An arginine stands out from a helix of HypA, a hydrogenase maturation factor from Cellvibrionales, beside a strand rich in aliphatic side chains. This helix and strand formed the site for a nanobody of 119 residues. All structures and outcomes described here were computed, and none was checked by experiment.

Target sequence: MHEFSICQSVLEQVEQMTRRQHARRVTRIVLSVGPLSGVVDVLLQRAFDALRLGSVAETAVLDIHTSAVIVACPSCKKESRVPTNRLVCPHCQQWQTTLVSGDELVLLRIVFAPNTLSDNGHSVENEHV

Starting nanobody: QVQLVESGGGLVQAGGSLRLSCAASGSILSNYMMGWYRQAPGKQRELVAAILFEVNTSYADSVKGRFTISRDNAKNTVYLQMNSLKPGDTAVYYCNLISLRIRKPEEYWGQGTQVTVSS

This is the structural model for those sequences.
Amino acid sequence: MHEFSICQSVLEQVEQMTRRQHARRVTRIVLSVGPLSGVVDVLLQRAFDALRLGSVAETAVLDIHTSAVIVACPSCKKESRVPTNRLVCPHCQQWQTTLVSGDELVLLRIVFAPNTLSDNGHSVENEHV
Amino acid sequence: QVQLVESGGGLVQAGGSLRLSCAASGSILSNYMMGWYRQAPGKQRELVAAILFEVNTSYADSVKGRFTISRDNAKNTVYLQMNSLKPGDTAVYYCNLISLRIRKPEEYWGQGTQVTVSS
Repeated sequence: MHEFSICQSVLEQVEQMTRRQHARRVTRIVLSVGPLSGVVDVLLQRAFDALRLGSVAETAVLDIHTSAVIVACPSCKKESRVPTNRLVCPHCQQWQTTLVSGDELVLLRIVFAPNTLSDNGHSVENEHV
Repeated sequence: QVQLVESGGGLVQAGGSLRLSCAASGSILSNYMMGWYRQAPGKQRELVAAILFEVNTSYADSVKGRFTISRDNAKNTVYLQMNSLKPGDTAVYYCNLISLRIRKPEEYWGQGTQVTVSS
């Protein structure tokens, strides 16, 4: 359910960007998922497999990358990569840190199929992506 | 949260050039798709140019080969280089940012800058 709604949002945004690029078909979507986002990668992949049918991404691969959990320390002003279960500055042990990264979903890349005619009957190399 | 300020508009003779700038505050441009739109009097706003990710650019047919969109992430600025200007390019030009974050749909518009091309 949750991943289904998120995947709908992903596909709507991908479709909008595809139209702005004057493309018709997507071959790859690269999505960054934070460990603290509440999104389960396997469930998101299943939702994508169901929802891509009839979309610009119908034959696309969804690549899911996990982002790092990074906190900012108000005491020492450093940003640090931390475990998901311990959001504490590793330098000064401050508990009251601010989350910089790890709770978001971000489109990192979309690969579009070429709009030009293919005349050779073999796989046609995309433009330089 | 994000403020967009366009500059570089003005009056120019046909065949001349202008460079529009859109400076963004409080944001990292790499997290947004950026576009330039224009609106002539009595017409609907139309997309002129867009840039996505690194170098995925697109242009309206009417400006292809004459206009170039680019960005400078260090300055949080997107540019529109407009060459070989025609009177039909006369419009208010708007900068647009659309968020690449999935669960935080954000869209920002600048206030616009006037471009007038005299014959």

Residues are numbered sequentially along each chain, without an antibody numbering scheme. In the starting model, the target's Arg20 was surrounded by the nanobody's Met33, Tyr37, Ile98 and Glu107. CDR2 reached the target's Gln21 and the stretch from Leu108 to Phe112, while CDR3 formed backbone hydrogen bonds with target Leu105 and Leu107. Each candidate carried mutations in the nanobody and was compared with the working design, the best up to that point.

Arg101→Asp, in CDR3, was predicted to be harmless but no help. The arginine had only grazed the target's Gln13, Leu105 and Val106. Aspartate rested against Val106, and the nanobody's Arg103 gained contact with Leu105, but these adjustments brought no advantage and the starting design was kept.

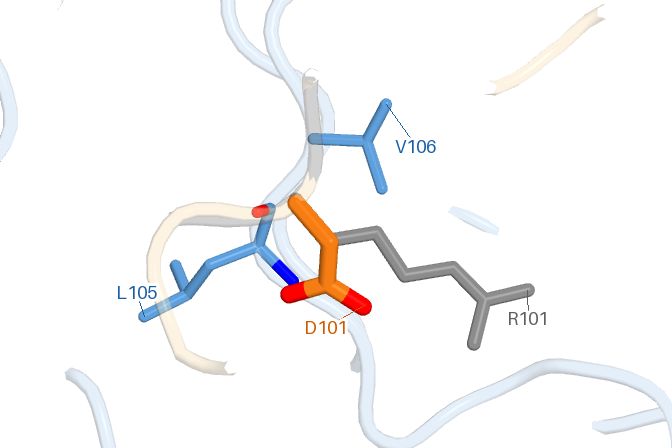
Arg101→Asp near target Leu105 and Val106, with the old side chain in gray, the new one in orange and target residues in blue. Only one of the repeated predictions is pictured each time, with dashes for its possible hydrogen bonds; only those that persist from model to model count as bonds in the text.

Leu52→Trp + Leu100→Ile was expected to reduce affinity. Leu52 in CDR2 had lain against the target's Gln21 and Phe112, while Leu100 in CDR3 had touched target Met17 and paired its backbone with Leu107. The candidate could not be placed reliably. Either the bulky indole or the branching close to the backbone may have disturbed the fit.

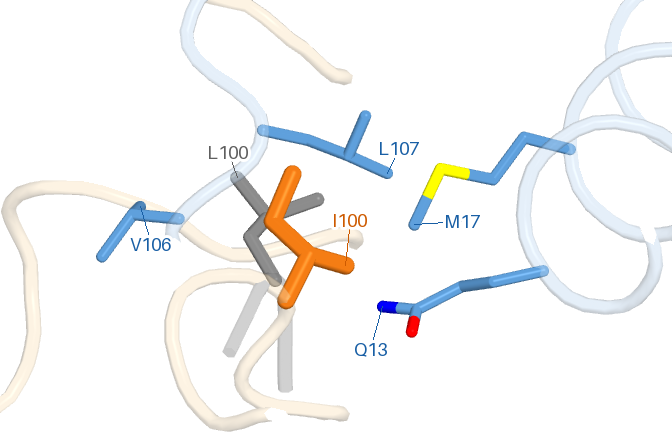
Leu100→Ile, laid onto the earlier design's pose, with target Gln13, Met17, Val106 and Leu107.

Predicted affinity decreased with Arg103→Ile. This CDR3 arginine had donated hydrogen bonds to the backbone of the target's Ser37 and Asp103. An isoleucine side chain has neither the donors nor the reach for this, which may explain why no dependable binding geometry emerged.

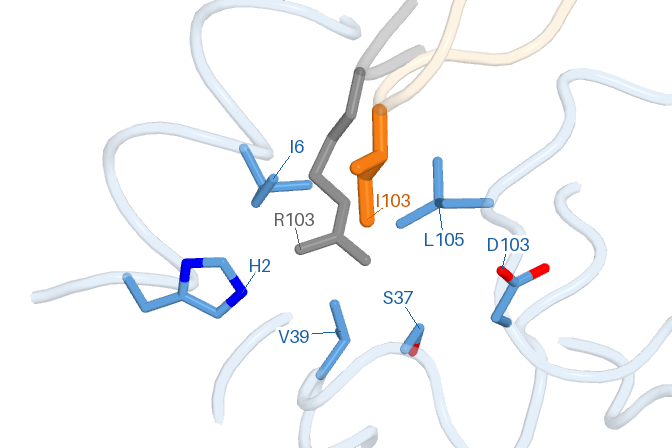
Arg103→Ile among target His2, Ile6, Ser37, Val39, Asp103 and Leu105.

Ser30→Thr + Ile98→Val was expected to give a stronger binder, and became the working design. Position 30 in CDR1 had no lasting contact with the target in either form. In CDR3, Ile98 had pressed against target Arg20, whereas the smaller valine only skimmed Gln16, Met17 and Arg20. These contacts do not explain the gain, and neither mutation could be credited separately.

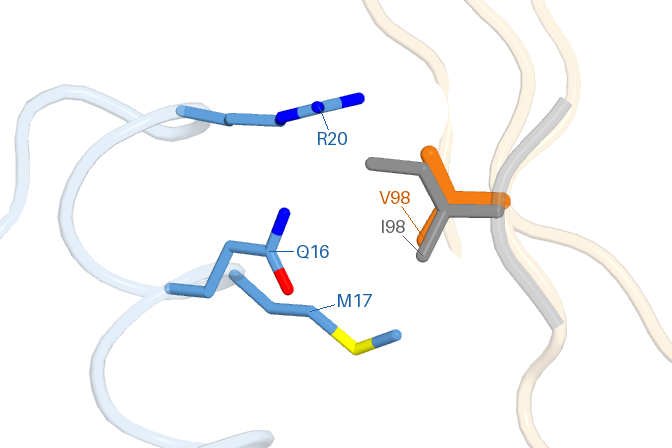
Ile98→Val beside target Gln16, Met17 and Arg20.

With Phe53→Ile + Asn56→Leu, both in CDR2, predicted affinity fell sharply. Phe53 had covered the target strand from Leu107 to Ile110, and the backbone of Asn56 had formed a hydrogen bond with target Gln21. The variant had no convincing position on the target. Loss of the broad aromatic ring was a plausible cause, although this pair alone could not establish it.

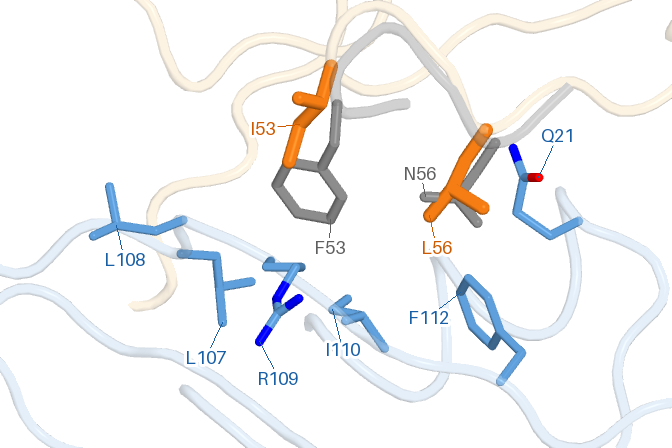
Phe53→Ile + Asn56→Leu, laid onto the earlier design's pose, with target Gln21, Leu107 to Ile110, and Phe112.

Ala50→Phe + Phe53→Met was predicted to be very harmful. Ala50 in CDR2 had sat just within reach of the target's Arg20 and Gln21, where a phenyl ring may have been too large. Methionine kept position 53 hydrophobic but replaced a rigid, flat surface with a flexible chain. The modelled complex was unreliable, and either change could have been responsible.

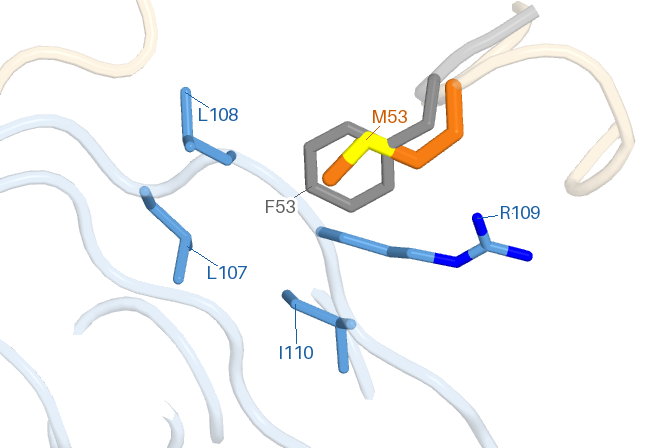
Phe53→Met beside target Leu107, Leu108, Arg109 and Ile110.

The Ile102→Gln candidate was expected to be a much weaker binder. Ile102 in CDR3 had nestled between helix and strand, against the target's Ser9, Val10, Leu105 and Leu107, while its backbone bonded to that of Leu105. With glutamine, no credible arrangement was found. Burying a polar amide among mostly aliphatic groups probably cost hydration without supplying adequate partners.

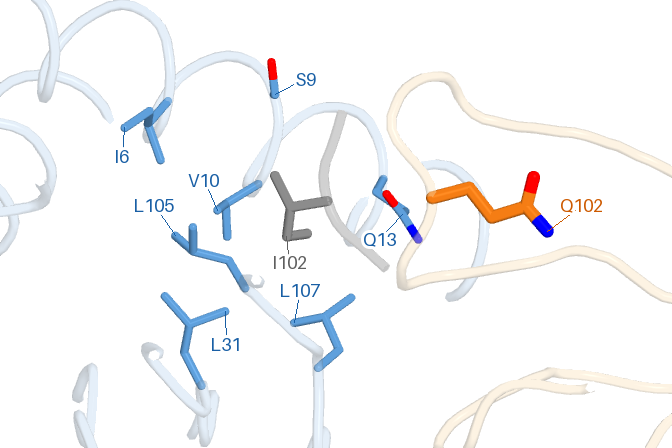
Ile102→Gln, laid onto the earlier design's pose, with target Ile6, Ser9, Val10, Gln13, Leu31, Leu105 and Leu107.

Phe53→Ile, made alone, was expected to reduce affinity greatly. The ring's contacts with target Leu107 to Ile110 gave way to a complex of uncertain geometry. This mutation was therefore sufficient for a large predicted loss without Asn56→Leu. Hydrophobicity was evidently not enough, and the strand seemed to need the breadth and shape of the ring.

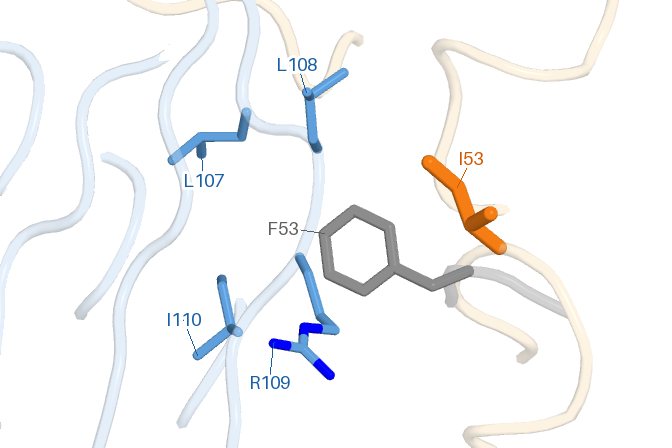
Phe53→Ile, laid onto the earlier design's pose, with target Leu107, Leu108, Arg109 and Ile110.

Met33→Glu, in CDR1, brought a large increase in predicted affinity. Methionine had touched the target's Met17, Arg20 and Gln21. Glutamate still lay along Arg20 and added a salt bridge to it, while the nanobody's Asn56 settled against Gln21. Hydrogen bonds were lost from nanobody Tyr37 and Asn96 to Arg20, and from the backbone of Ser99 to target Gln13. A well-placed charge partner was apparently worth more than these neutral bonds, and the candidate became the working design.

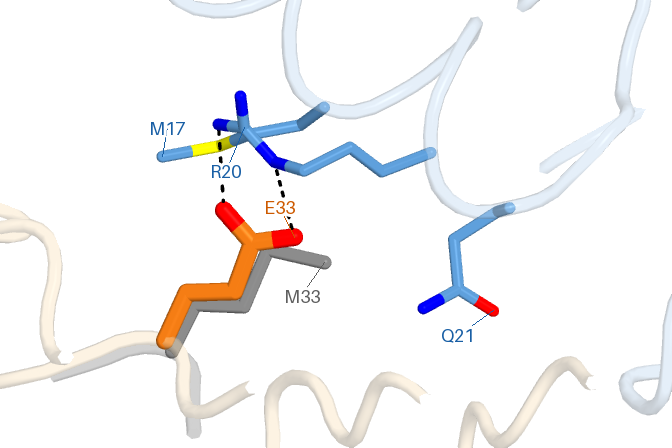
Met33→Glu with target Met17, Arg20 and Gln21.

Phe53→Ile + Val55→Ala + Ser58→Leu, all in CDR2, was predicted to be severely harmful. Ile53 only brushed the target's Val106 to Leu108, and position 55 remained out of steady contact. Leu58 still touched target Gln21 but lacked serine's hydrogen bond to the Arg20 backbone. The nanobody shifted: its Glu54 and Asn56 met the strand, while Glu33 and Leu47 lost their packing against Arg20, and Leu52 left Met17. Removal of the ring, already damaging alone, may have been enough to explain this.

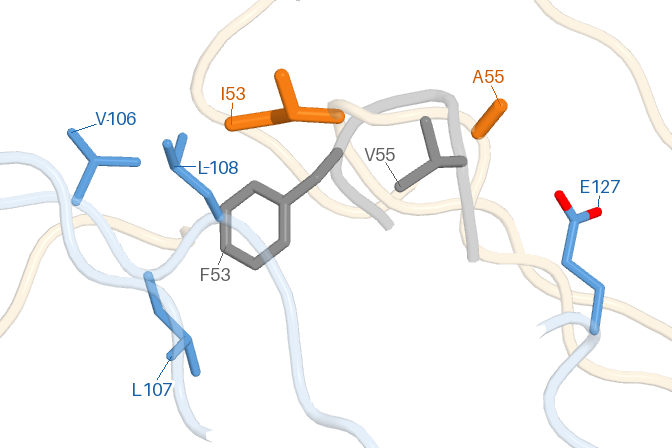
Phe53→Ile + Val55→Ala, with the old binder laid onto the new pose, near target Val106, Leu107, Leu108 and Glu127.

A far weaker binder was expected from Leu100→Lys + Ile102→Arg + Arg103→Tyr. The nanobody adopted a different orientation, without the backbone bonds from its residues 100 and 102 to target Leu107 and Leu105. Lys100 instead met the target's Leu108 and Asn126, and Arg102 lay against Glu104. Tyr103 made only glancing contact, where arginine had touched target Ile6. Placing charges at two hydrophobic positions probably dislodged CDR3, though the individual effects were not separated.

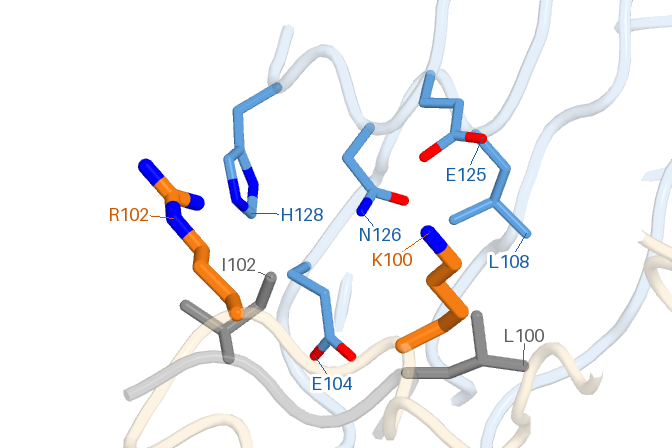
Ile102→Arg + Leu100→Lys, with the old binder laid onto the new pose, near target Glu104, Leu108, Glu125, Asn126 and His128.

Predicted affinity dropped steeply with Ser58→Pro. Serine had hydrogen-bonded to the backbone of target Arg20 and rested against Gln21, whereas the proline variant yielded no trustworthy complex. Like leucine at this position, proline lacks the hydroxyl, and its ring may also have distorted the CDR2 backbone.

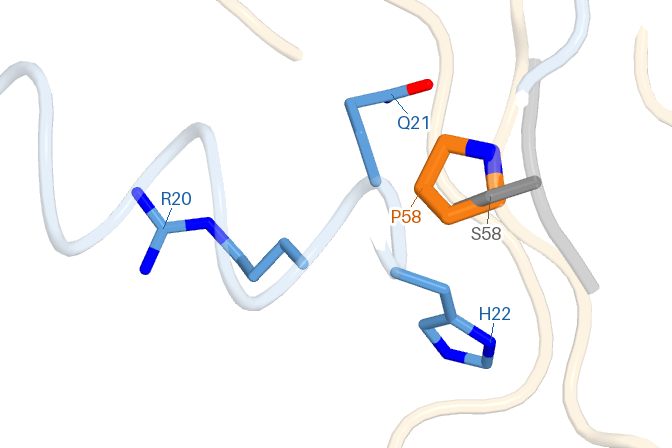
Ser58→Pro, laid onto the earlier design's pose, with target Arg20, Gln21 and His22.

Thr57→His left predicted affinity essentially unchanged. Both side chains made only marginal contact with the target's Gln21, suggesting that this CDR2 position lay at the rim, with room for a larger group but little to gain from it. The working design kept threonine.

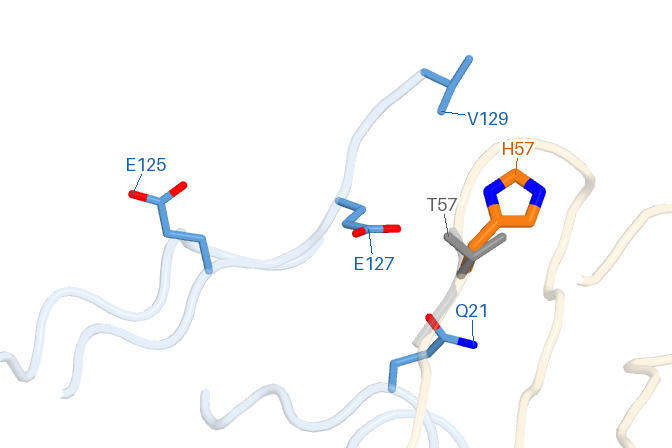
Thr57→His with target Gln21, Glu125, Glu127 and Val129.

Ile102→Arg by itself was expected to weaken binding severely. Isoleucine had been seated against the target's Val10, Leu105 and Leu107, and with arginine the nanobody's placement became uncertain. As with glutamine, the likely difficulty was a polar group in a hydrophobic recess, here compounded by charge and length.

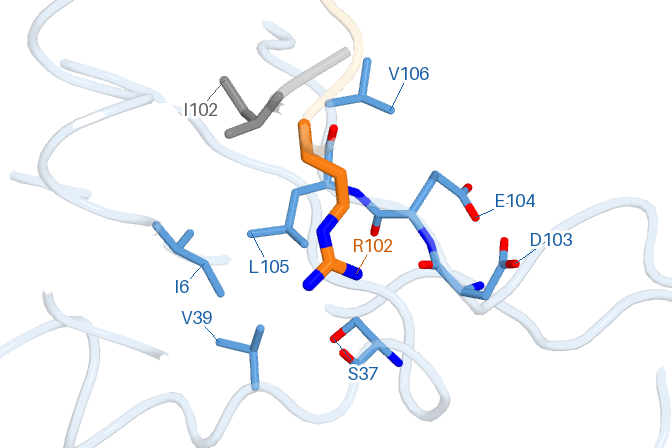
Ile102→Arg, laid onto the earlier design's pose, with target Ile6, Ser37, Val39 and Asp103 to Val106.

Arg101→Asp, tried in the current working design, was predicted to be harmful. Aspartate again rested against target Val106, which arginine had only skimmed. Nanobody Arg103 exchanged its contact with target Ile6 for contacts with His2 and Leu105, Glu33 reached Met17, and Asn56 lost its packing against Gln21. These mixed changes offer no clear explanation, but they show that a mutation neutral in one background need not be so in another.

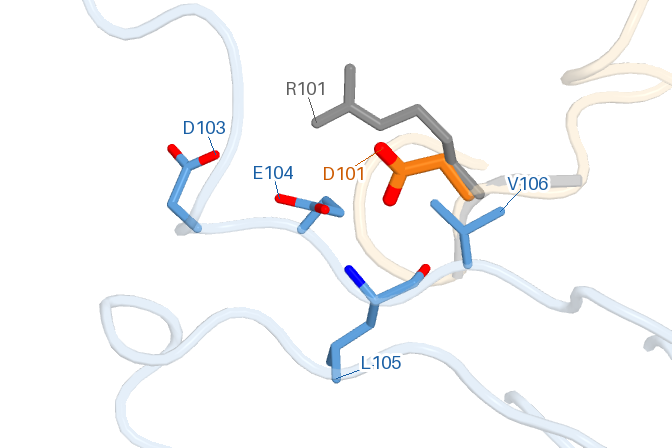
Arg101→Asp beside target Asp103, Glu104, Leu105 and Val106.

Met34→Ile + Val55→Thr + Val98→Ile was expected to enhance affinity, and was carried forward. Positions 34 in CDR1 and 55 in CDR2 had no persistent target contact before or after, and the restored Ile98, like valine, only grazed target Arg20. Nanobody Asn56 and Leu100 lost their packing against the target's Gln21 and Met17, respectively. The contacts do not account for the improvement, and since each direction of change at position 98 accompanied a gain, neither residue could be called preferable.

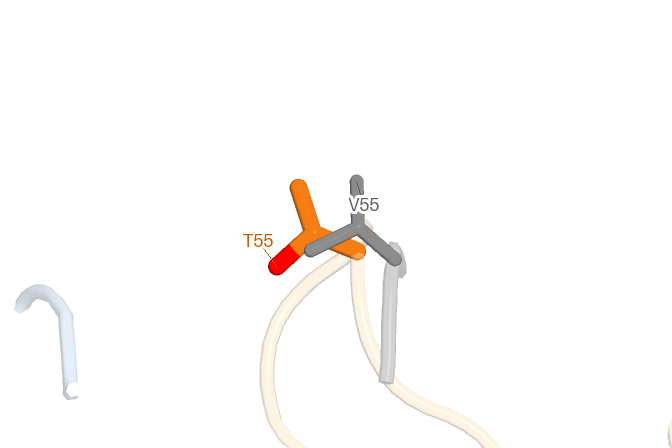
Val55→Thr, with no target residue close enough to be drawn.

This candidate was the best overall. It differed from the start by Ser30→Thr + Met33→Glu + Met34→Ile + Val55→Thr, had a confidently modelled interface, and was expected to be a much stronger binder.

Final nanobody: QVQLVESGGGLVQAGGSLRLSCAASGSILTNYEIGWYRQAPGKQRELVAAILFETNTSYADSVKGRFTISRDNAKNTVYLQMNSLKPGDTAVYYCNLISLRIRKPEEYWGQGTQVTVSS

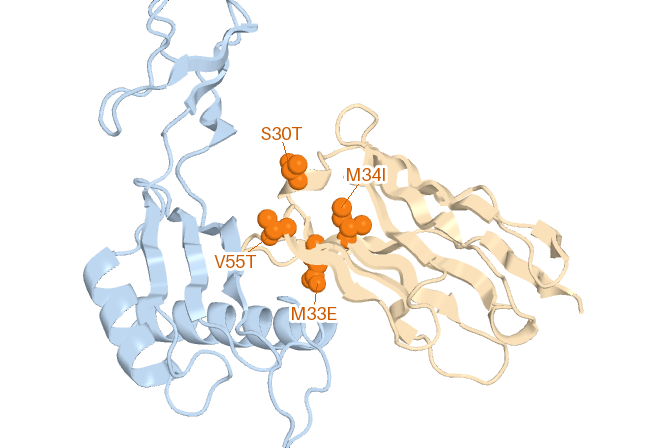
The final complex, with the target in pale blue, the binder in pale orange and the side chains that differ from the start as orange spheres.

The predictions favored a binder that met both the charged helix and the hydrophobic strand of HypA. Target Arg20 was best served by glutamate at nanobody position 33, the only single mutation that increased predicted affinity. The surface from target Leu107 to Ile110 favored phenylalanine at position 53. The recess lined by target Val10, Leu31, Leu105 and Leu107 favored the aliphatic Ile102, with backbone bonds from nanobody residues 100 and 102 securing CDR3 along the strand.

Around this core, the models favored keeping the nanobody's leucines at 52 and 100, although these were changed only in combinations, along with Ser58 and Arg103 as hydrogen-bond donors to the target backbone. They argued against polar or charged side chains at 102, loss of the ring at 53, proline at 58 and isoleucine at 103. Aspartate at 101 was neutral at best, while position 57 tolerated histidine without predicted benefit.